# Editing a minibinder against a bacterial RelE/ParE family toxin

The target, a type II toxin-antitoxin system toxin: MTIIIVALYEIEIHEDAVLELDELRPYDRNRILDEIEEQLNDEPGRSTRRKKILEALDPPWEHLGPVWQLSVGEFRVFYDVVEGDALVIIRAVRKKPPHRATVEIL

The starting binder, 85 residues long: MSVERSSRWVRIALRKEDGSTEIQFVRLAFARVVLRNATEENLPETAEELMRRYGGRSEAERFAEMLRSADPAEFLEQLRRAVAQ

Predicted starting complex, target first:
Amino acid sequence: MTIIIVALYEIEIHEDAVLELDELRPYDRNRILDEIEEQLNDEPGRSTRRKKILEALDPPWEHLGPVWQLSVGEFRVFYDVVEGDALVIIRAVRKKPPHRATVEIL
Amino acid sequence: MSVERSSRWVRIALRKEDGSTEIQFVRLAFARVVLRNATEENLPETAEELMRRYGGRSEAERFAEMLRSADPAEFLEQLRRAVAQ
Repeated sequence: MTIIIVALYEIEIHEDAVLELDELRPYDRNRILDEIEEQLNDEPGRSTRRKKILEALDPPWEHLGPVWQLSVGEFRVFYDVVEGDALVIIRAVRKKPPHRATVEIL
Repeated sequence: MSVERSSRWVRIALRKEDGSTEIQFVRLAFARVVLRNATEENLPETAEELMRRYGGRSEAERFAEMLRSADPAEFLEQLRRAVAQ
């Protein structure tokens, strides 16, 4: 029997983020989860239109490096990248109000 | 216990004795590996080992503890149904 795992990064969802996701409408929750897998499975620490490094952000959680943001429609997913372990940790999911800075929604 | 899915993730919900609900999200690909390898007899240990290897090492113990609180036959049946959707 051959076990084939195609993911390049492990993706953990921190307990706080699990609760935030579960409070969302199922449509929004499922869309966000699918984008997390699709966009963060490989190269989570590469800037794109939807993935931004937030070098100046001081988040409310303990982290080892700069915090990253993934944009999914009106939502923002905040995550840590632990390159030495090939690991992404999803820390928070927030709804972005129009014209607000990221620090204002954390 | 209920199990449902998106296109890429499976949501596992366990109602605890205190009335609260414990939630875990796992990738669909991981859920398929669990179904291929786990039995009613080996479920918590096998799921923990698989998660340590393929799913998220820091969450493996919590996942196994969650599964120890569940009926393994019920969990596997619901997981199979969710994956088959």

The target's site combines hydrophobic residues (Ile11, Ile13, Val18, Leu21, Leu33) with acidic ones, including Glu10, Glu12, Asp22, Asp34 and Glu37. The binder meets it with strands, a loop and nearby helices.

All structures and outcomes here are computed predictions, so real binding may differ. Each candidate edits the current lead, the best binder so far. Residues belong to the binder unless marked as the target's.

## Tryptophan 9 to tyrosine, arginine 27 to lysine, valine 33 to tyrosine

Q: What happens when these interface residues change together?

A: Predicted binding is weaker. Originally, Trp9 lies against target Ile11, Ile13 and Leu33, Arg27 hydrogen-bonds to target Asn41, and Val33 touches target Ile3. The candidate cannot be placed reliably, and no single edit can be blamed.

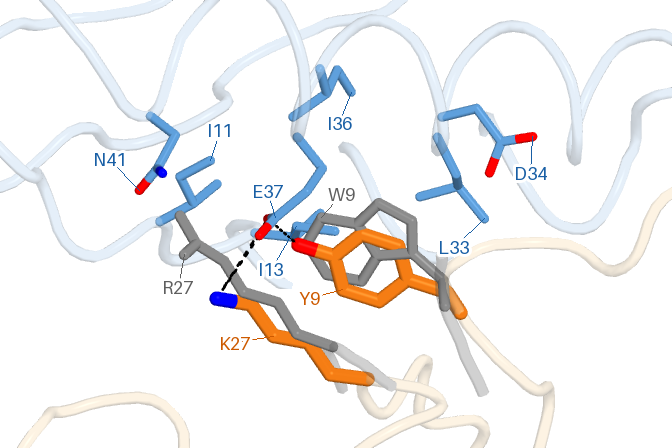
Tryptophan 9 to tyrosine and arginine 27 to lysine (old gray, new orange) near target Ile11, Leu33 and Glu37 (blue). Only one of the repeated predictions is pictured each time, with dashes for its possible hydrogen bonds; some don't hold up in repeat predictions, and the text doesn't count them.

## Glycine 56 to arginine

Q: Does this loop position suit a long side chain?

A: The candidate ranks higher and becomes the current lead. Gly56 only grazes target Glu10 and Glu12, whereas arginine rests against target Ile11. The added reach may help, though contacts also change elsewhere.

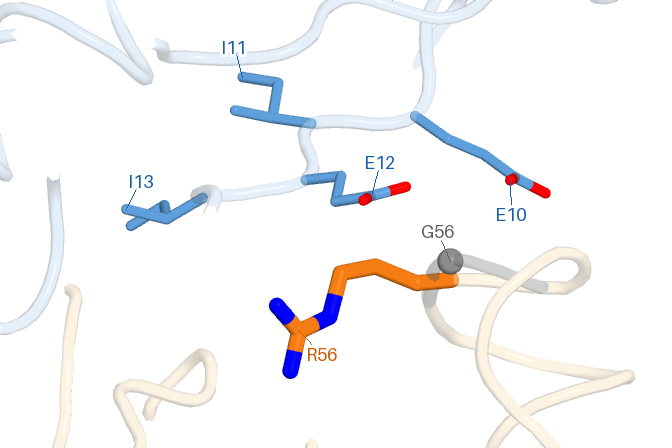
Glycine 56 to arginine, with target Glu10, Ile11 and Glu12.

## Methionine 1 to phenylalanine, arginine 5 to tyrosine, phenylalanine 25 to leucine

Q: How do edits to the N-terminus and third strand combine?

A: They rank far lower, with no dependable pose. In the current lead, Met1 and Arg5 contact target Asn30, while Phe25 covers target Val18, Leu21 and Leu33. Leucine may fill that patch poorly, but its effect is not isolated.

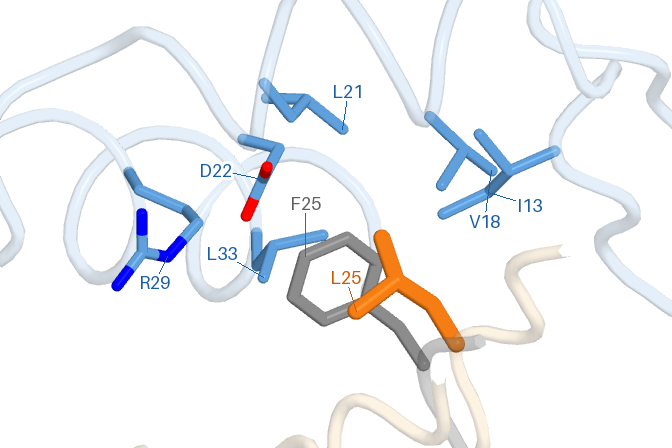
Phenylalanine 25 to leucine, with target Val18, Leu21 and Leu33.

## Arginine 8 to lysine, serine 58 to phenylalanine

Q: What comes of a loop lysine plus a ring on the third helix?

A: Predicted binding is improved, and both edits carry forward. Lys8 keeps the backbone hydrogen bond to target Asp34 but loses arginine's salt bridge to target Glu38. Where serine hardly reached target Glu10, Phe58 contacts it along with target Asp85 and Leu87. Either edit could be responsible.

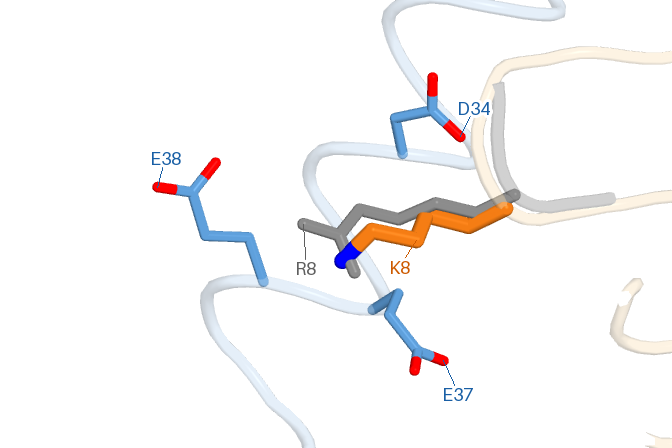
Arginine 8 to lysine, beside target Asp34, Glu37 and Glu38.

## Isoleucine 23 to valine

Q: Does one carbon matter on the third strand?

A: Predicted binding is essentially unchanged, so Ile23 stays. Both side chains touch target Val18 and Asp22, suggesting that valine is large enough.

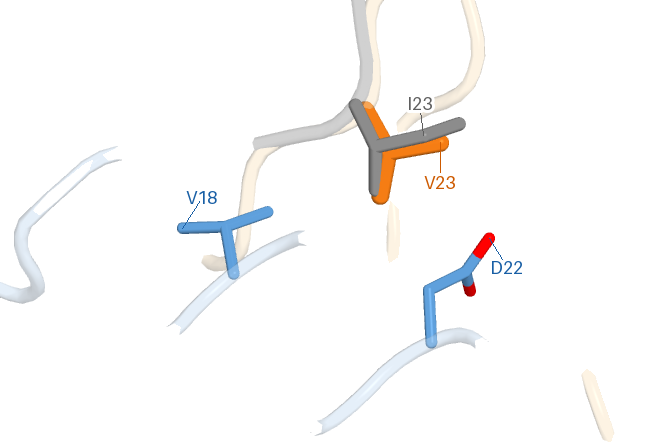
Isoleucine 23 to valine, beside target Val18 and Asp22.

## Valine 3 to serine

Q: How does a small polar residue fare in the first strand?

A: It ranks lower. Val3's backbone hydrogen bond to target Arg29 disappears, neighboring backbone bonds go too, and the binder shifts. Serine favors strands less than valine does, which may loosen this segment.

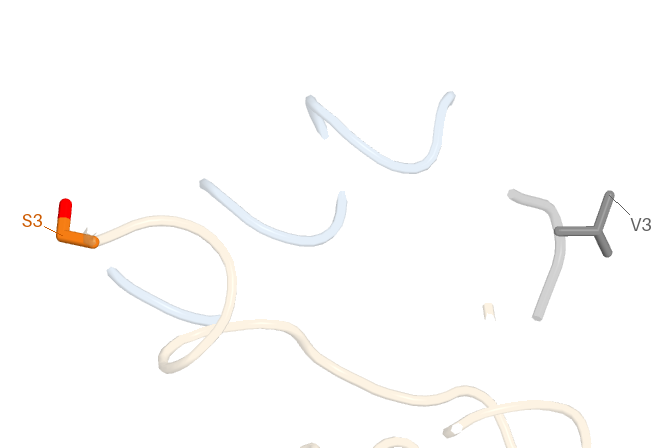
Valine 3 to serine, with the old binder overlaid on the new pose.

## Serine 7 to lysine, phenylalanine 30 to arginine, phenylalanine 58 to arginine

Q: What does extra positive charge do?

A: It is expected to enhance affinity here, and this candidate becomes the current lead. In the loop, Lys7 trades serine's side-chain hydrogen bond to target Asp34 for a salt bridge to target Glu38. On the first helix, Arg30 pairs with target Glu10, where phenylalanine had no stable partner. Arg58 gives up Phe58's contacts. The new charge pairs plausibly outweigh that loss.

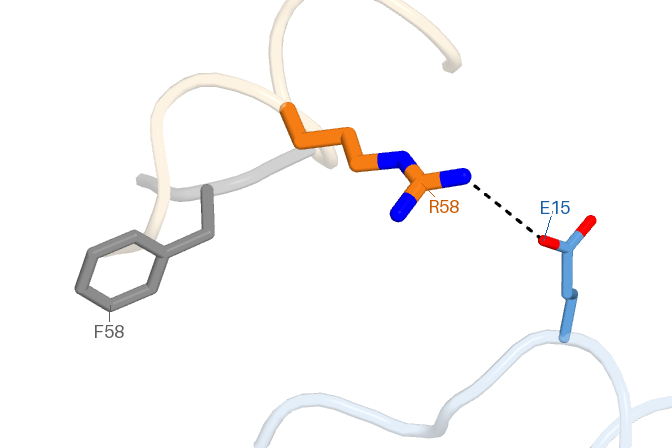
Phenylalanine 58 to arginine near target Glu15, with the old binder overlaid on the new pose.

## Serine 6 to arginine

Q: Can the same loop take another positive residue?

A: Predicted binding is much weaker. Ser6 sits against target Asn30 and hydrogen-bonds to target Asp34. Arginine instead pairs with target Glu10 and Glu12 in a different pose, perhaps because it cannot fit serine's space.

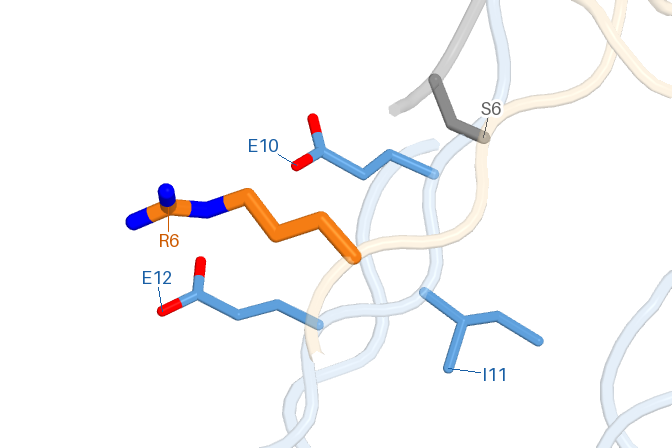
Serine 6 to arginine near target Glu10 and Glu12, with the old binder overlaid on the new pose.

## Arginine 30 to glutamate

Q: What follows a charge reversal on the first helix?

A: The edit is computed to be strongly unfavorable. The salt bridge to target Glu10 vanishes, Glu30 finds no lasting partner, and the binder docks differently. Repulsion between the acids is a likely cause.

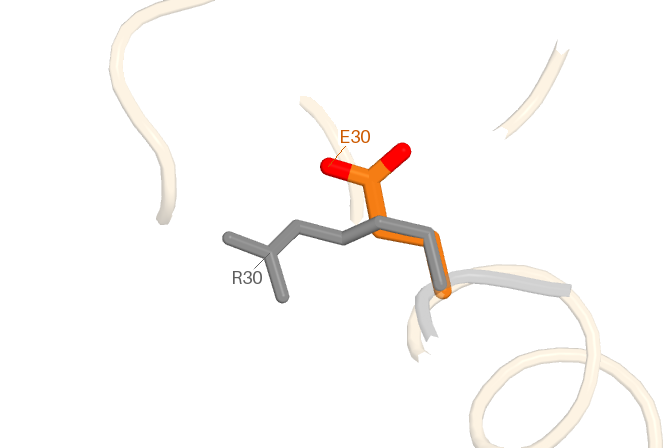
Arginine 30 to glutamate, with the old binder overlaid on the new pose.

## Arginine 58 to asparagine

Q: Does this charge on the third helix matter?

A: The candidate ranks about level, and Arg58 remains. Neither residue holds a consistent target contact, which may explain the tolerance.

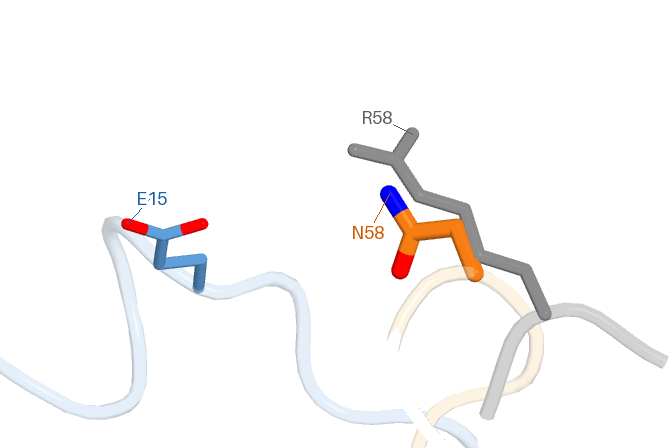
Arginine 58 to asparagine, near target Glu15.

## Serine 2 to valine, phenylalanine 25 to leucine

Q: Do aliphatic side chains suit these strand positions?

A: Predicted binding is sharply reduced, and no reliable pose emerges. Ser2 has no stable contact to lose, whereas Phe25 spans the hydrophobic patch. Suspicion again falls on removing the ring, although that edit is not made alone.

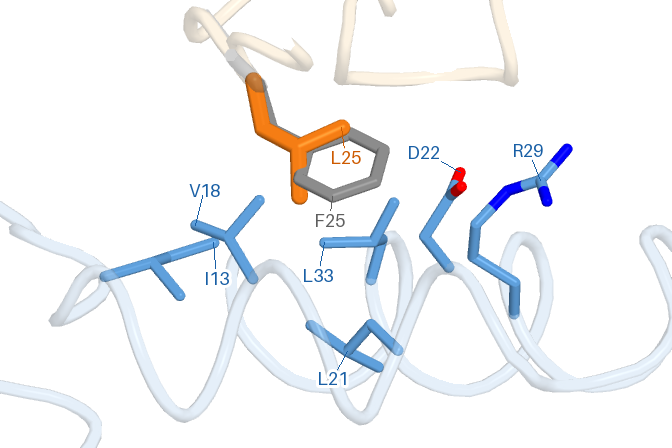
Phenylalanine 25 to leucine, among target Ile13, Val18 and Leu33.

## Lysine 7 to leucine

Q: What if this loop residue turns hydrophobic?

A: The candidate ranks far lower. Lys7's backbone bond to target Asp34 and salt bridge to target Glu38 give way to a backbone pairing with target Ile11 in another pose. Leucine presumably offers the acidic helix little.

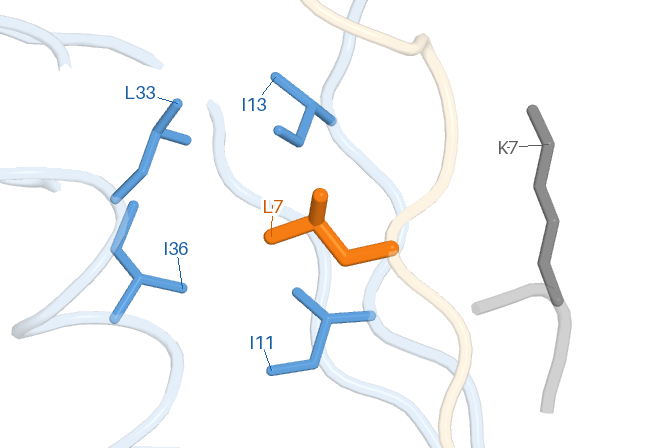
Lysine 7 to leucine near target Ile11 and Ile13, with the old binder overlaid on the new pose.

## Tryptophan 9 to tyrosine

Q: How does this second-strand edit fare alone?

A: It is expected to reduce affinity greatly. Tyrosine still touches target Ile13, Leu33 and Glu37, but loses target Ile11 and the hydrogen bond to target Leu33's backbone. Tryptophan's broader ring and its NH group seem to fit this spot together.

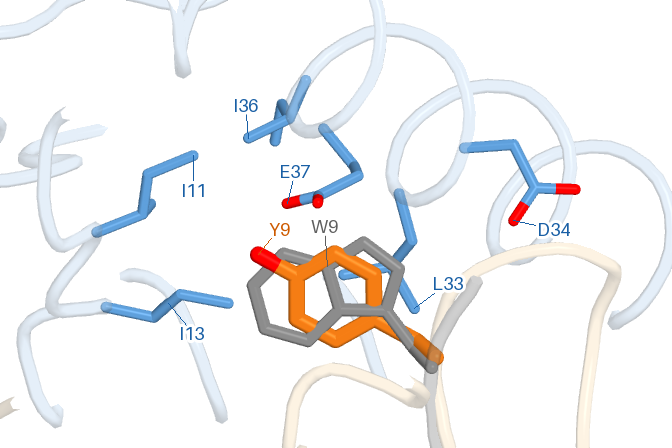
Tryptophan 9 to tyrosine, among target Ile11, Ile13 and Leu33.

## Glutamate 59 to glutamine

Q: What does an amide do in place of this third-helix acid?

A: Predicted binding is stronger, making this the current lead. Glu59 sits near target Glu12, another negative charge. Glutamine only brushes the target, so the gain probably comes from removing repulsion.

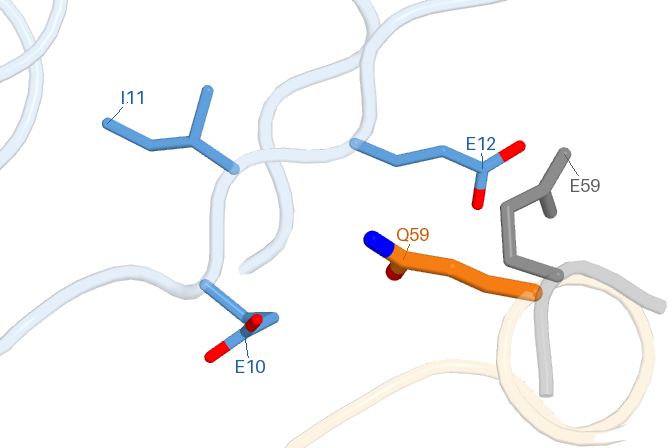
Glutamate 59 to glutamine, near target Ile11 and Glu12.

## Isoleucine 23 to valine, arginine 27 to isoleucine, arginine 56 to glutamate

Q: How do these strand and loop edits combine?

A: They rank far lower. The pose changes and all three positions disengage, including Arg27 from target Glu37 and Asn41, and Arg56 from target Glu12 and Leu87. Valine alone was tolerated earlier, so replacing the arginines near target acids is the likelier cause.

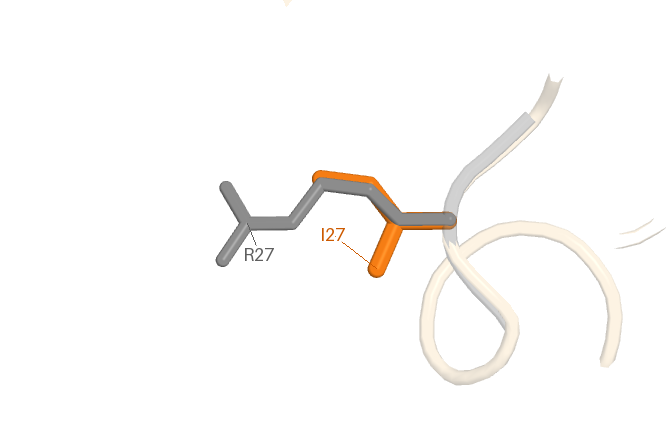
Arginine 27 to isoleucine, with the old binder overlaid on the new pose.

## Glutamate 22 to valine

Q: What is the effect of removing this third-strand acid?

A: Predicted binding is reduced. Neither residue steadily touches the target. Lys7 loses its salt bridge to target Glu38, but contacts at position 22 do not explain the result.

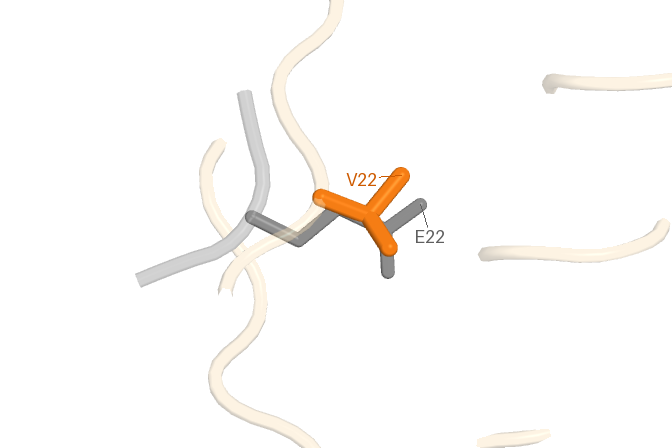
Glutamate 22 to valine on the binder.

## Lysine 7 to glycine

Q: What happens with no side chain at this loop position?

A: The edit is computed to be highly unfavorable. Gly7 loses lysine's bonds to target Asp34 and Glu38, and neighboring Ser6 also releases target Asp34. Added flexibility may compound the missing charge.

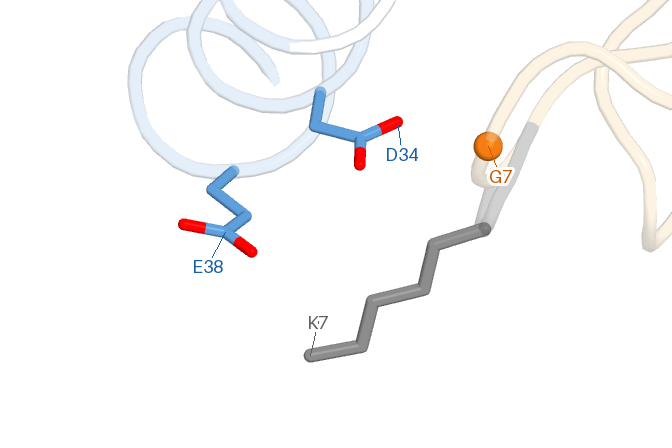
Lysine 7 to glycine, beside target Asp34 and Glu38.

## Arginine 56 to serine

Q: How does a short polar residue compare in this loop?

A: Predicted binding is about the same, and Arg56 is kept. Arginine lies against target Glu12 and Leu87, while serine hydrogen-bonds to that glutamate. This bond and a new salt bridge from Arg58 to target Glu15 may compensate.

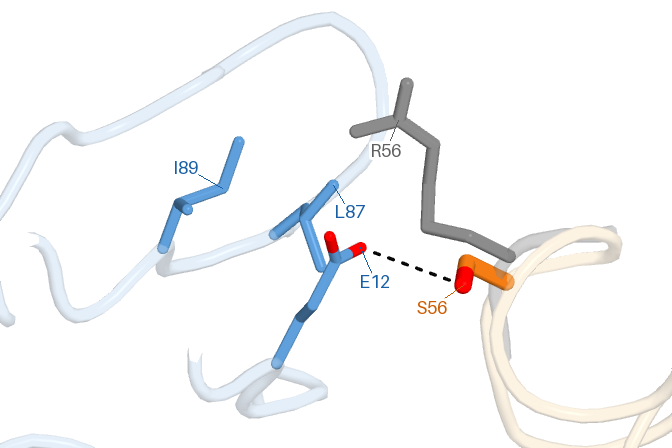
Arginine 56 to serine, with target Glu12, Leu87 and Ile89.

## What this target wants

The best design overall: MSVERSKKWVRIALRKEDGSTEIQFVRLARARVVLRNATEENLPETAEELMRRYGRRRQAERFAEMLRSADPAEFLEQLRRAVAQ

It ranks far higher than the start and carries serine 7 to lysine, arginine 8 to lysine, phenylalanine 30 to arginine, glycine 56 to arginine, serine 58 to arginine and glutamate 59 to glutamine.

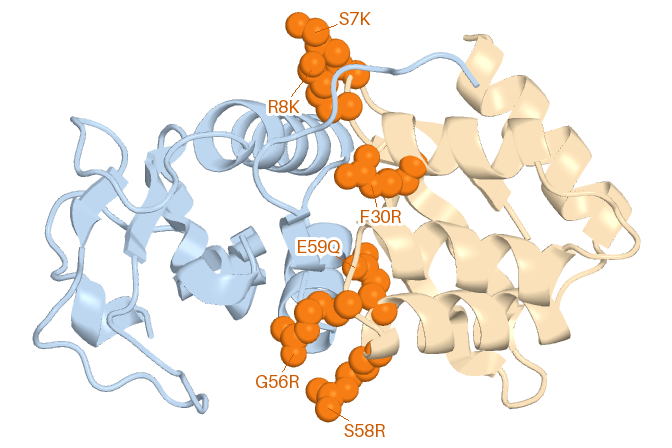
The final complex, with the target pale blue, the binder pale orange and side chains that differ from the start as orange spheres.

The predictions favor large aromatics over the target's hydrophobic patch: tryptophan at binder position 9 and, less certainly, phenylalanine at 25. Beside them, position 23 accepts isoleucine or valine.

Around this core, they favor polar and positive partners for the target's acids. Small Ser6 and the backbones of Lys7 and Lys8 hold target Asp34, while Lys7, Arg27 and Arg30 pair with target Glu38, Glu37 and Glu10, respectively. There is more freedom at position 56, which accepts arginine or serine, and at 58, which accepts arginine or asparagine.

The predictions disfavor acids at 30 and 59, leucine or glycine at 7, serine at 3 and valine at 22. Positive charge also needs careful placement: even beside an acidic target residue, position 6 ranks far higher with serine than with bulky arginine.